Fitting a minibinder to a cupin domain

How does a small protein grip a surface that mixes positive charge, polar backbone and oily side chains? Covering nonpolar groups is generally favorable, but every polar group stripped of water needs a new partner. That is the problem posed by our target, a cupin type-2 domain-containing protein from Pseudomonadota.

The target sequence is: MPDHVVPIVTLADLPLTEHGNGARYQARAAQIAGRLGLKGLGARLVELPPGKRAWPRHHHYANEELVVILEGQGLWRFGAESRPVRAGDVLGAPAGGPETAHQLENDSDAPLRYLVVSTMHAPDVMGYPDSGKVAIFAGAPPGGDKAARTLEYVGRLGPTAGYWEGEA

The starting binder, 82 residues long, is: SAIPSDEELDEMFEEIAKILEDVEVNGVELSAVEKSDALALAQQYLEALEEKGIDDEEAKSIARRLIKILRKELNEYYPYPV

Co-folded model of the target and the binder:
């Protein structure tokens, strides 16, 4: 362990990396929690260009999220509601079902910057109401260390089966 | 913040080349933090070469290849929301 390391980051100095998919999803993000040695919390700095979203609308059954808007403004989708948000606002995404599904969009003409923090419980289950997908994670939760993951499934729920079905 | 010296540029390139070999040849799995730091290093290196007017296409090609690999890996292995 390096001597006299104090876990501090300066947001302006963080290396931002590009992430995205297609026309709607584009973000620049930087890891925070890993740089600070945190295991029970996930944390990222995120910058959204005008018109973009970082991730699909989603919810977590096992983890909570907290978002602090640092610069700019946007649209916060939560459950069935949409609300404008701006610098200084703090947003919450409690653990739960589709009624807690959320997404932040930069619907403005300037950059939107925010800090997002989460709990890092594993296992976790995510839902994506707009695509009908479910994700299941064990070993490491969504946002966690990919190498530590012991189960990762993304798909759609099919017909249910009886508990004893197929068991001899 | 300051433009790297020629000696610092040589050290940055040696690190970039080593990381590329580790990832591409030796199958080393970097953490997300390590990937983002390596990406920033390679980008800073290319910017410094441009600012100093250094025309070393072999060195630039190596840095660009590392950037391409790491961007793809971060986007494919990037943790789901938060």
């Amino acid at each position: 362990m390096p001597d006299h390391v104090v876990p501090i980051v300066t947001l302006a100095d963080l290396p931002l990396t590009e992430h995205g998919n297609g026309a709607r999803y584009q973000a620049r993000a930087a890891q925070i929690a890993g740089r600070l040695g945190l295991k029970g919390l996930g944390a990222r700095l995120v910058e959204l260009p005008p018109g973009k979203r970082a991730w699909p609308r989603h919810h977590h059954y096992a983890n909570e999220e907290l978002v602090v808007i640092l610069e700019g403004q946007g649209l916060w989708r939560f459950g069935a509601e949409s609300r404008p948000v701006r610098a200084g606002d703090v947003l919450g995404a409690p653990a739960g079902g589709p009624e807690t599904a959320h997404q932040l969009e930069n619907d403005s003409d300037a950059p939107l910057r925010y800090l997002v923090v989460s709990t890092m419980h594993a296992p976790d289950v995510m839902g994506y109401p707009d695509s009908g997908k479910v994700a299941i994670f064990a070993g490491a939760p969504p946002g966690g260390d990919k190498a530590a993951r012991t189960l990762e499934y993304v798909g759609r729920l099919g017909p249910t089966a009886g508990y004893w079905e197929g068991e001899a | 913040s300051a433009i790297p010296s020629d000696e610092e540029l040589d050290e940055m390139f040696e690190e970039i080349a080593k990381i590329l070999e580790d990832v591409e040849v030796n199958g080393v799995e970097l953490s997300a933090v390590e990937k983002s730091d390596a990406l920033a290093l390679a980008q800073q290196y290319l910017e410094a070469l441009e600012e100093k007017g250094i025309d070393d296409e072999e060195a630039k090609s190596i840095a660009r290849r590392l950037i391409k690999i790491l961007r793809k890996e971060l986007n494919e292995y990037y943790p789901y929301p938060v």

All structures and outcomes here come from computation, with nothing measured in the laboratory. The binder meets the target through its second and third helices and a short C-terminal tail. Each substitution is made in the working design, meaning the best binder so far.

What does Val82Phe do at the tip of the tail? Predicted binding is weaker, so valine stays. It nestles against target Gly42, Val116, Val117 and Ser118, whereas the phenylalanine design cannot be placed reliably. The rigid ring may be too bulky here.

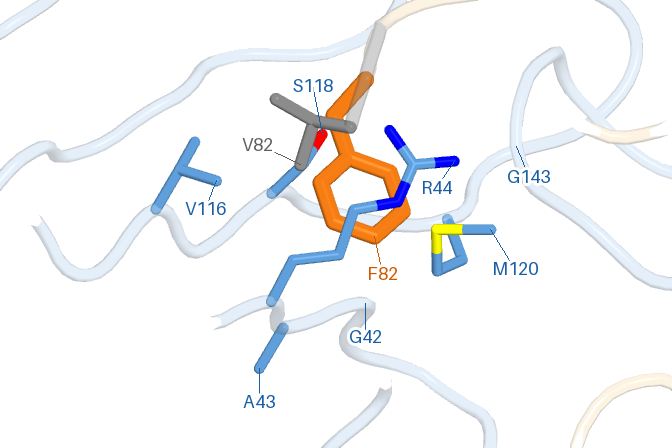
Val82Phe, with the old side chain in gray, the new in orange, and target residues including Gly42, Val116 and Ser118 in blue. These views use one predicted model apiece and draw its polar contacts as dashes; only those that persist from model to model count as bonds in the text.

How does Ser36Glu fare in the second helix? It brings a predicted gain and enters the working design. Serine only grazes the target, while glutamate rests against target Thr17, Ala30 and Gln31, hydrogen-bonds to the Gln31 backbone and forms a salt bridge with Arg35. Added reach and negative charge probably outweigh some packing lost at binder Tyr78 and Pro81.

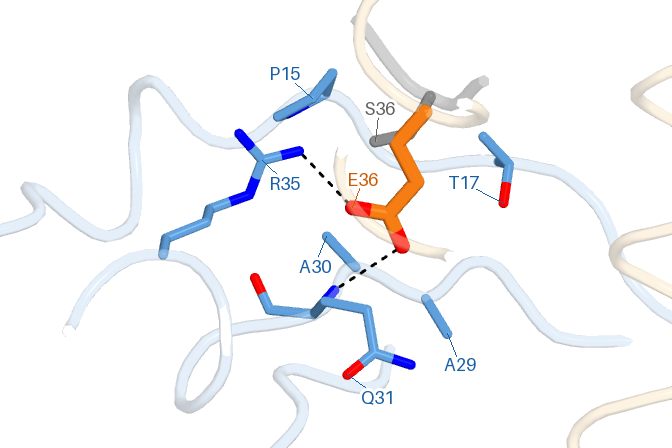
Ser36Glu beside target Thr17, Ala30, Gln31 and Arg35.

What follows from Tyr80Asn in the tail? Predicted binding is about the same, and tyrosine is kept. In the current model the ring lies against target Trp55, His58, Glu65 and Val116, while asparagine makes little contact. New packing between binder Tyr78 and target Val154 may compensate.

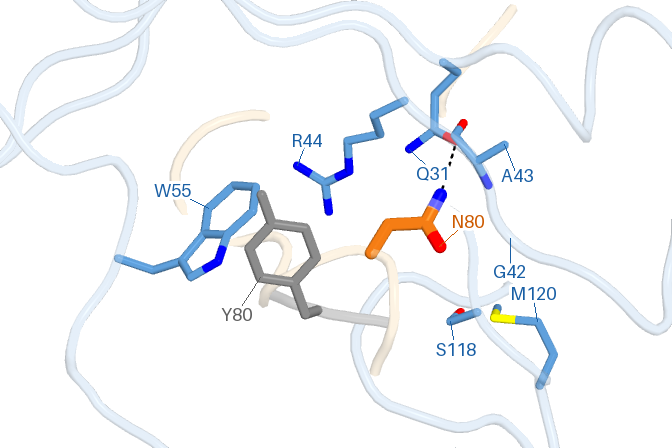
Tyr80Asn near target Arg44, Trp55, Ser118 and Met120.

And Pro79Ala, where the third helix ends? This design outperforms in silico and becomes the working design. Neither residue makes much contact, but neighboring binder Tyr78 gains hydrogen bonds to target Gln31 and packing against target Arg44, while binder Leu74 and Pro81 lose some contact. Releasing proline's constraint plausibly lets the tyrosine settle better.

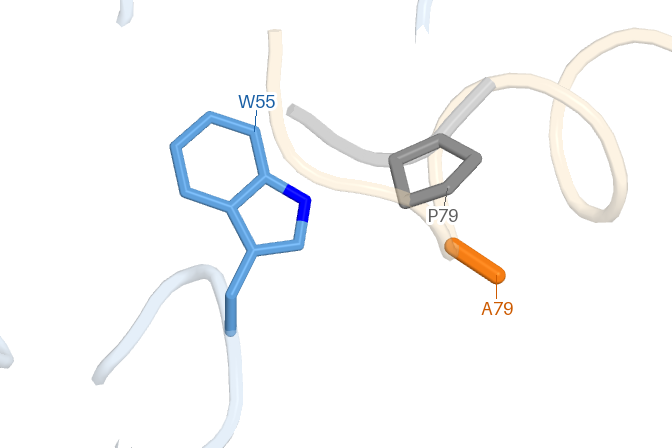
Pro79Ala near target Trp55, with the old binder laid onto the new pose.

What about Tyr77Gln, in the same helix? It is predicted to bind more weakly. Tyrosine lies against target Gly143 and hydrogen-bonds to the backbone there and at Gly144. Of these contacts glutamine keeps only the Gly143 bond, though its own backbone gains one to target Arg44. The ring seems better suited to covering this glycine loop.

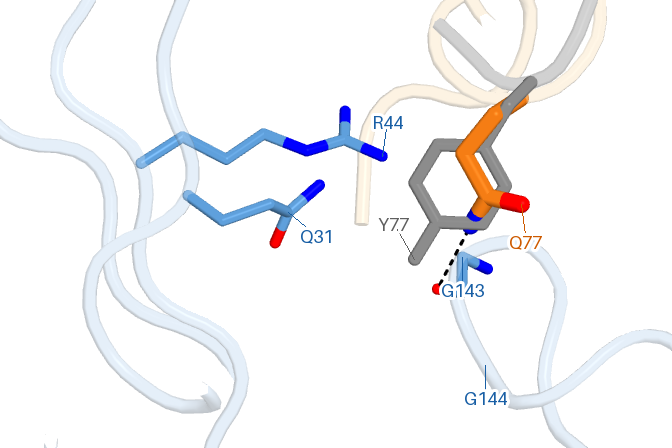
Tyr77Gln with target Arg44, Gly143 and Gly144.

Does Tyr80Phe, which removes only a hydroxyl, make a difference? The prediction hardly moves, and tyrosine remains. In the working design, binder Tyr80 now lies against target Phe137, Pro142, Glu152 and Val154. Phenylalanine preserves that packing without the hydrogen bond to Glu152, suggesting that this bond adds little.

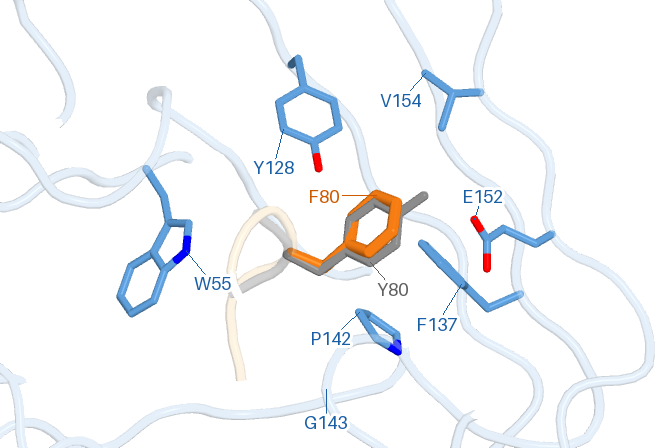
Tyr80Phe among target Phe137, Pro142, Glu152 and Val154.

How does Tyr80Pro compare? It gives a predicted loss. The ring's packing disappears, along with the hydrogen bonds from this position to target Glu152 and Trp55. Since asparagine is tolerated, albeit in an earlier pose, proline's restricted backbone may matter as well as the missing ring.

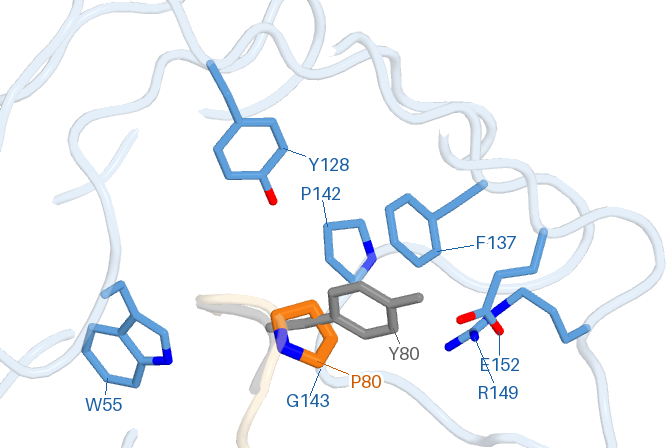
Tyr80Pro near target Trp55, Phe137, Pro142 and Glu152.

Back in the second helix, what comes of Glu36Phe? Predicted binding is far weaker. No trustworthy pose emerges, so we can only reason from chemistry: a nonpolar ring cannot replace glutamate's salt bridge to target Arg35 or its hydrogen bond to target Gln31.

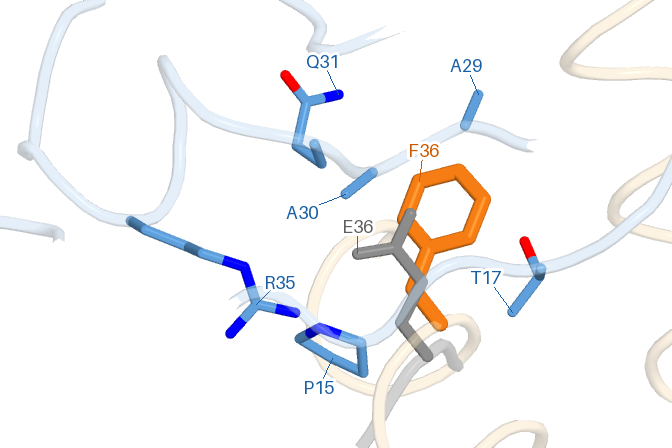
Glu36Phe with target Ala30, Gln31 and Arg35.

And Glu36Pro at the same spot? The predicted loss is again large, and the binder's placement is uncertain. Proline removes the carboxylate and, lacking a backbone amide hydrogen, may also disturb the helix.

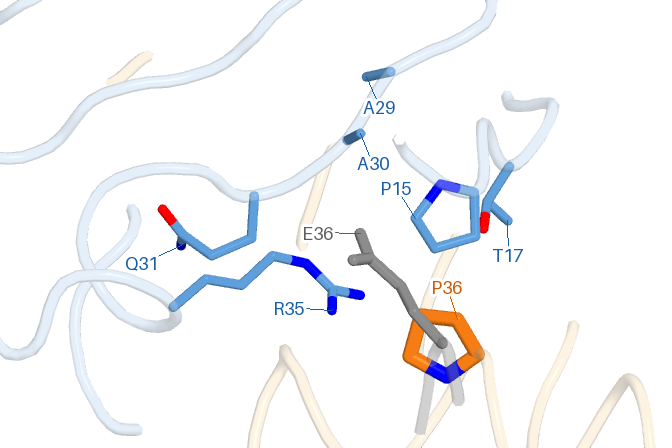
Glu36Pro with target Ala30, Gln31 and Arg35.

What does Asn75Leu do in the third helix? It underperforms in silico. Leucine is similar in size and still touches target His19, but it cannot make asparagine's hydrogen bond to the backbone of target Gly20. That bond may help position the binder, since binder Tyr77 and Val82 also lose hydrogen bonds.

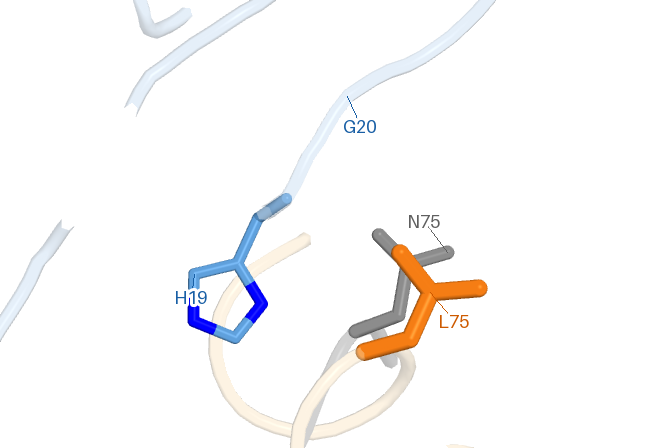
Asn75Leu beside target His19 and Gly20.

What if Glu36Ser restores the starting residue, now that binder Ala79 is present? Predicted binding weakens, so glutamate stays. Serine only brushes the surface, giving up the bonds to target Gln31 and Arg35. This supports the inference that the position benefits from both length and charge.

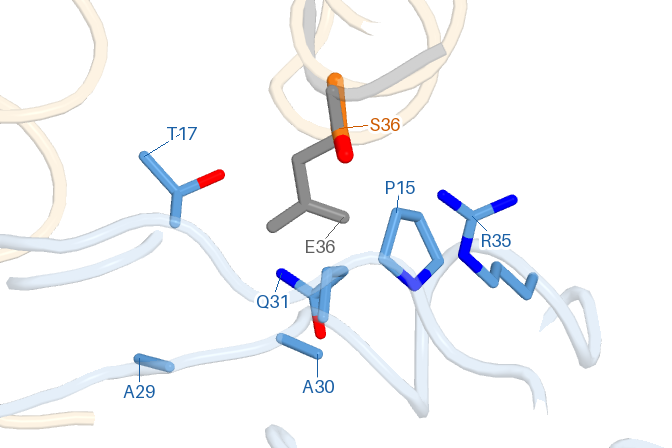
Glu36Ser near target Pro15, Thr17, Gln31 and Arg35.

How does an aromatic residue fare in Asn75Tyr? The design is expected to bind more weakly. Tyrosine lies against target His19 and Gly20, but the hydrogen bond to Gly20 is gone. As with leucine, packing apparently fails to replace a well-placed amide.

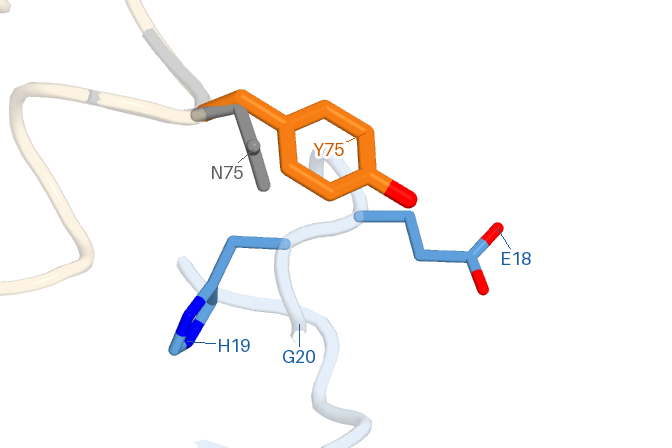
Asn75Tyr beside target Glu18, His19 and Gly20.

Returning to the tip of the tail, what does Val82Gln do? It is predicted to bind more tightly and joins Glu36 and Ala79 in the working design. Glutamine keeps valine's backbone bond to target Ser118 and adds hydrogen bonds to target Arg44 and the backbones of Gly42 and Val116. A slender, flexible side chain ending in an amide seems to satisfy polar groups that neither valine nor phenylalanine can.

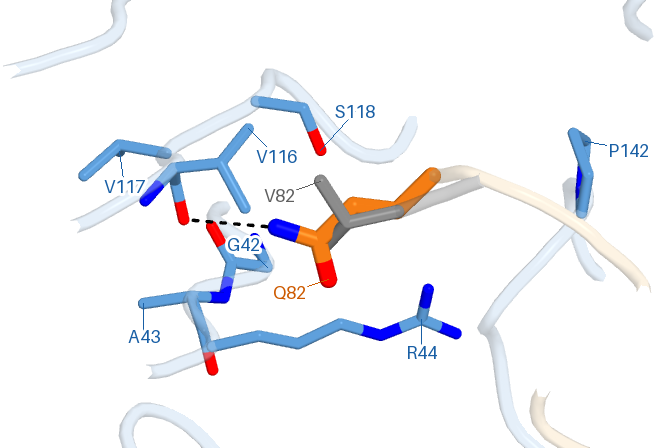
Val82Gln among target Gly42, Arg44, Val116 and Ser118.

What happens with Tyr78Gln in the third helix? There is a large predicted loss. Tyrosine contacts target His19, Ala29, Ala30 and Arg44 and hydrogen-bonds to Gln31. Glutamine finds new bonds to target Thr17 and Arg44 but gives up Gln31 and most of the packing. Binder Gln82 loses hydrogen bonds too, so the ring may help seat the tail.

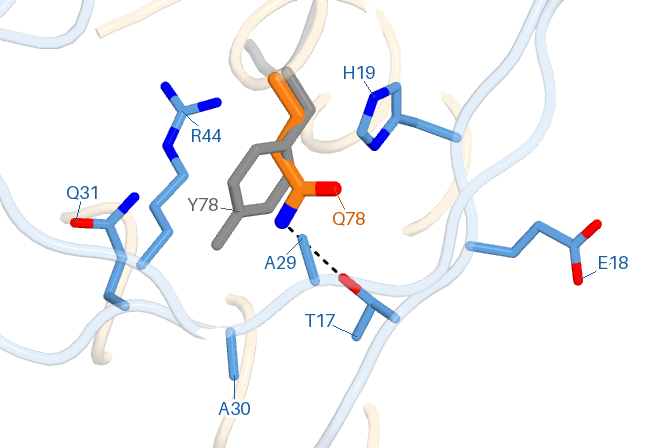
Tyr78Gln with target Thr17, His19, Ala29, Gln31 and Arg44.

Does Val33Tyr, in the second helix, change things? Predicted binding is essentially level, and valine is retained. Both side chains lean on target Gln31, Gly34 and Arg35, so the extra bulk finds no new partner.

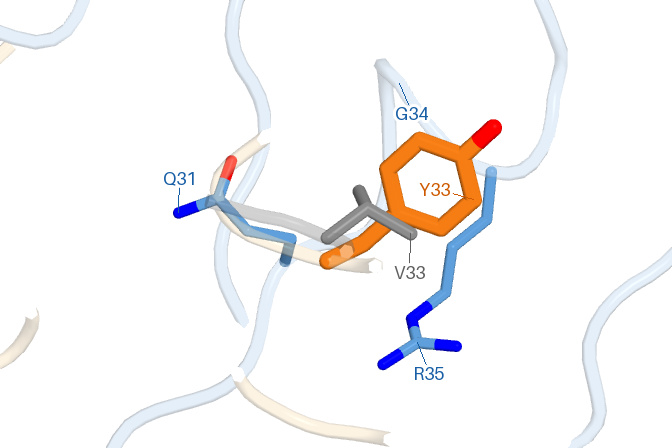
Val33Tyr beside target Gln31, Gly34 and Arg35.

What about reversing a charge farther along that helix, with Glu47Lys? The result is a tie in silico, and glutamate stays. Neither residue keeps in touch with the target, which probably explains the indifference.

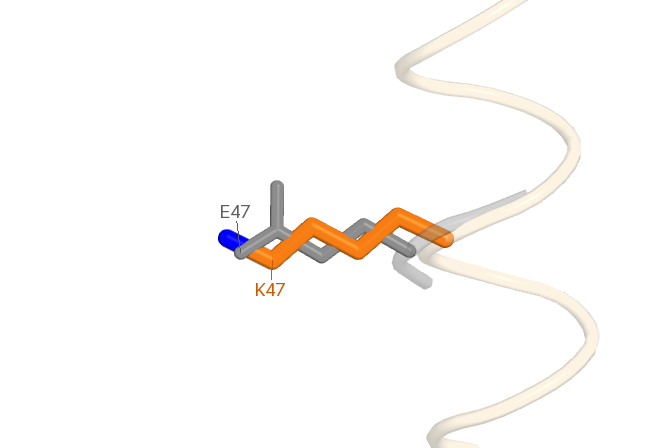
Glu47Lys, with no target residue near enough to be drawn.

How does Tyr78Glu, an acid in place of the ring, turn out? It is predicted to bind far more weakly. Glutamate forms a salt bridge with target Arg44 and still bonds to Gln31, but loses the Gln31 backbone bond and the packing against target Ala29 and Ala30. Binder Gln82 again sheds hydrogen bonds. A complementary charge seems a poor trade for the ring's shape and reach.

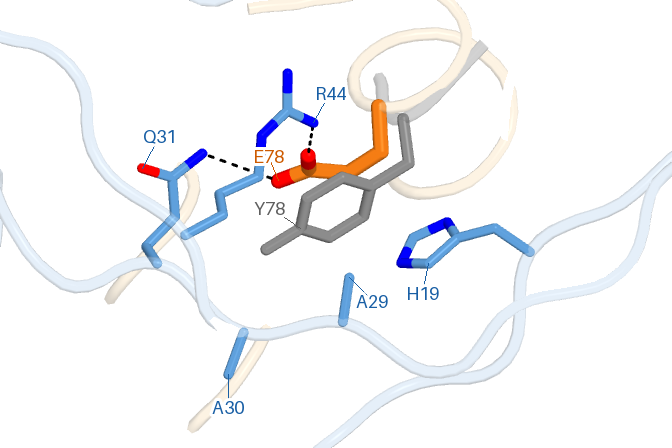
Tyr78Glu with target His19, Ala29, Ala30, Gln31 and Arg44.

What does Asp37Trp do in the second helix? Predicted binding is weaker, and aspartate is kept. Its salt bridge with target Arg35 gives way to a glancing contact from tryptophan, and the lost charge pairing is the likely cost.

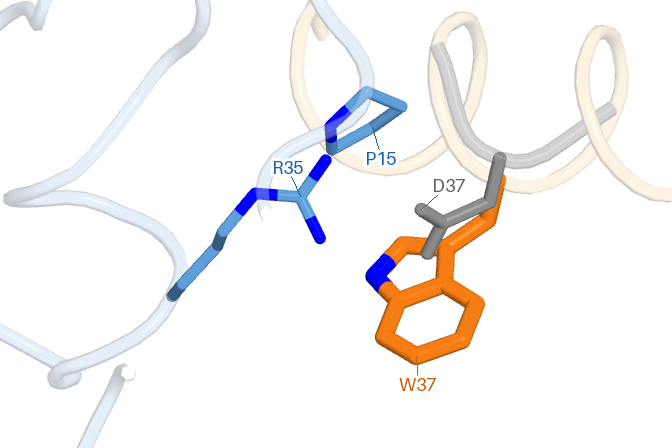
Asp37Trp near target Pro15 and Arg35.

The best design overall is Ser36Glu/Pro79Ala/Val82Gln. It far outperforms the starting binder in silico, and its interface is modelled with confidence.

Its sequence is: SAIPSDEELDEMFEEIAKILEDVEVNGVELSAVEKEDALALAQQYLEALEEKGIDDEEAKSIARRLIKILRKELNEYYAYPQ

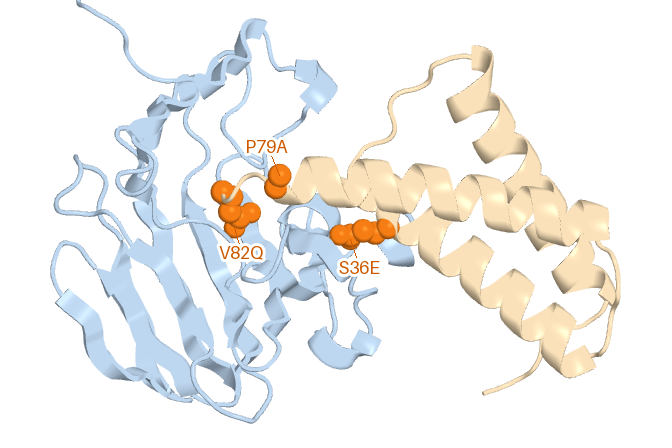
The final complex, with the target in pale blue, the binder in pale orange and the side chains that differ from the start as orange spheres.

So what does this target want from a binder? In the second helix, the predictions favor the acids Glu36 and Asp37 facing target Arg35. In the third, they favor an amide at Asn75 and a ring at Tyr77, both bonding to target backbone, and especially Tyr78, which combines broad packing with hydrogen bonds to target Gln31. Alanine is preferred to proline at binder position 79, and the tail does best ending in glutamine, whose amide pairs with the target's strands.

Binder positions 33, 47 and 80 tolerate some change. The predictions argue against proline at 36 or 80, against the bulky aromatics tried at 36, 37, 75 and 82, against a nonpolar replacement for Asn75, and against trading Tyr77 or Tyr78 for a smaller polar residue, even one that offers a salt bridge.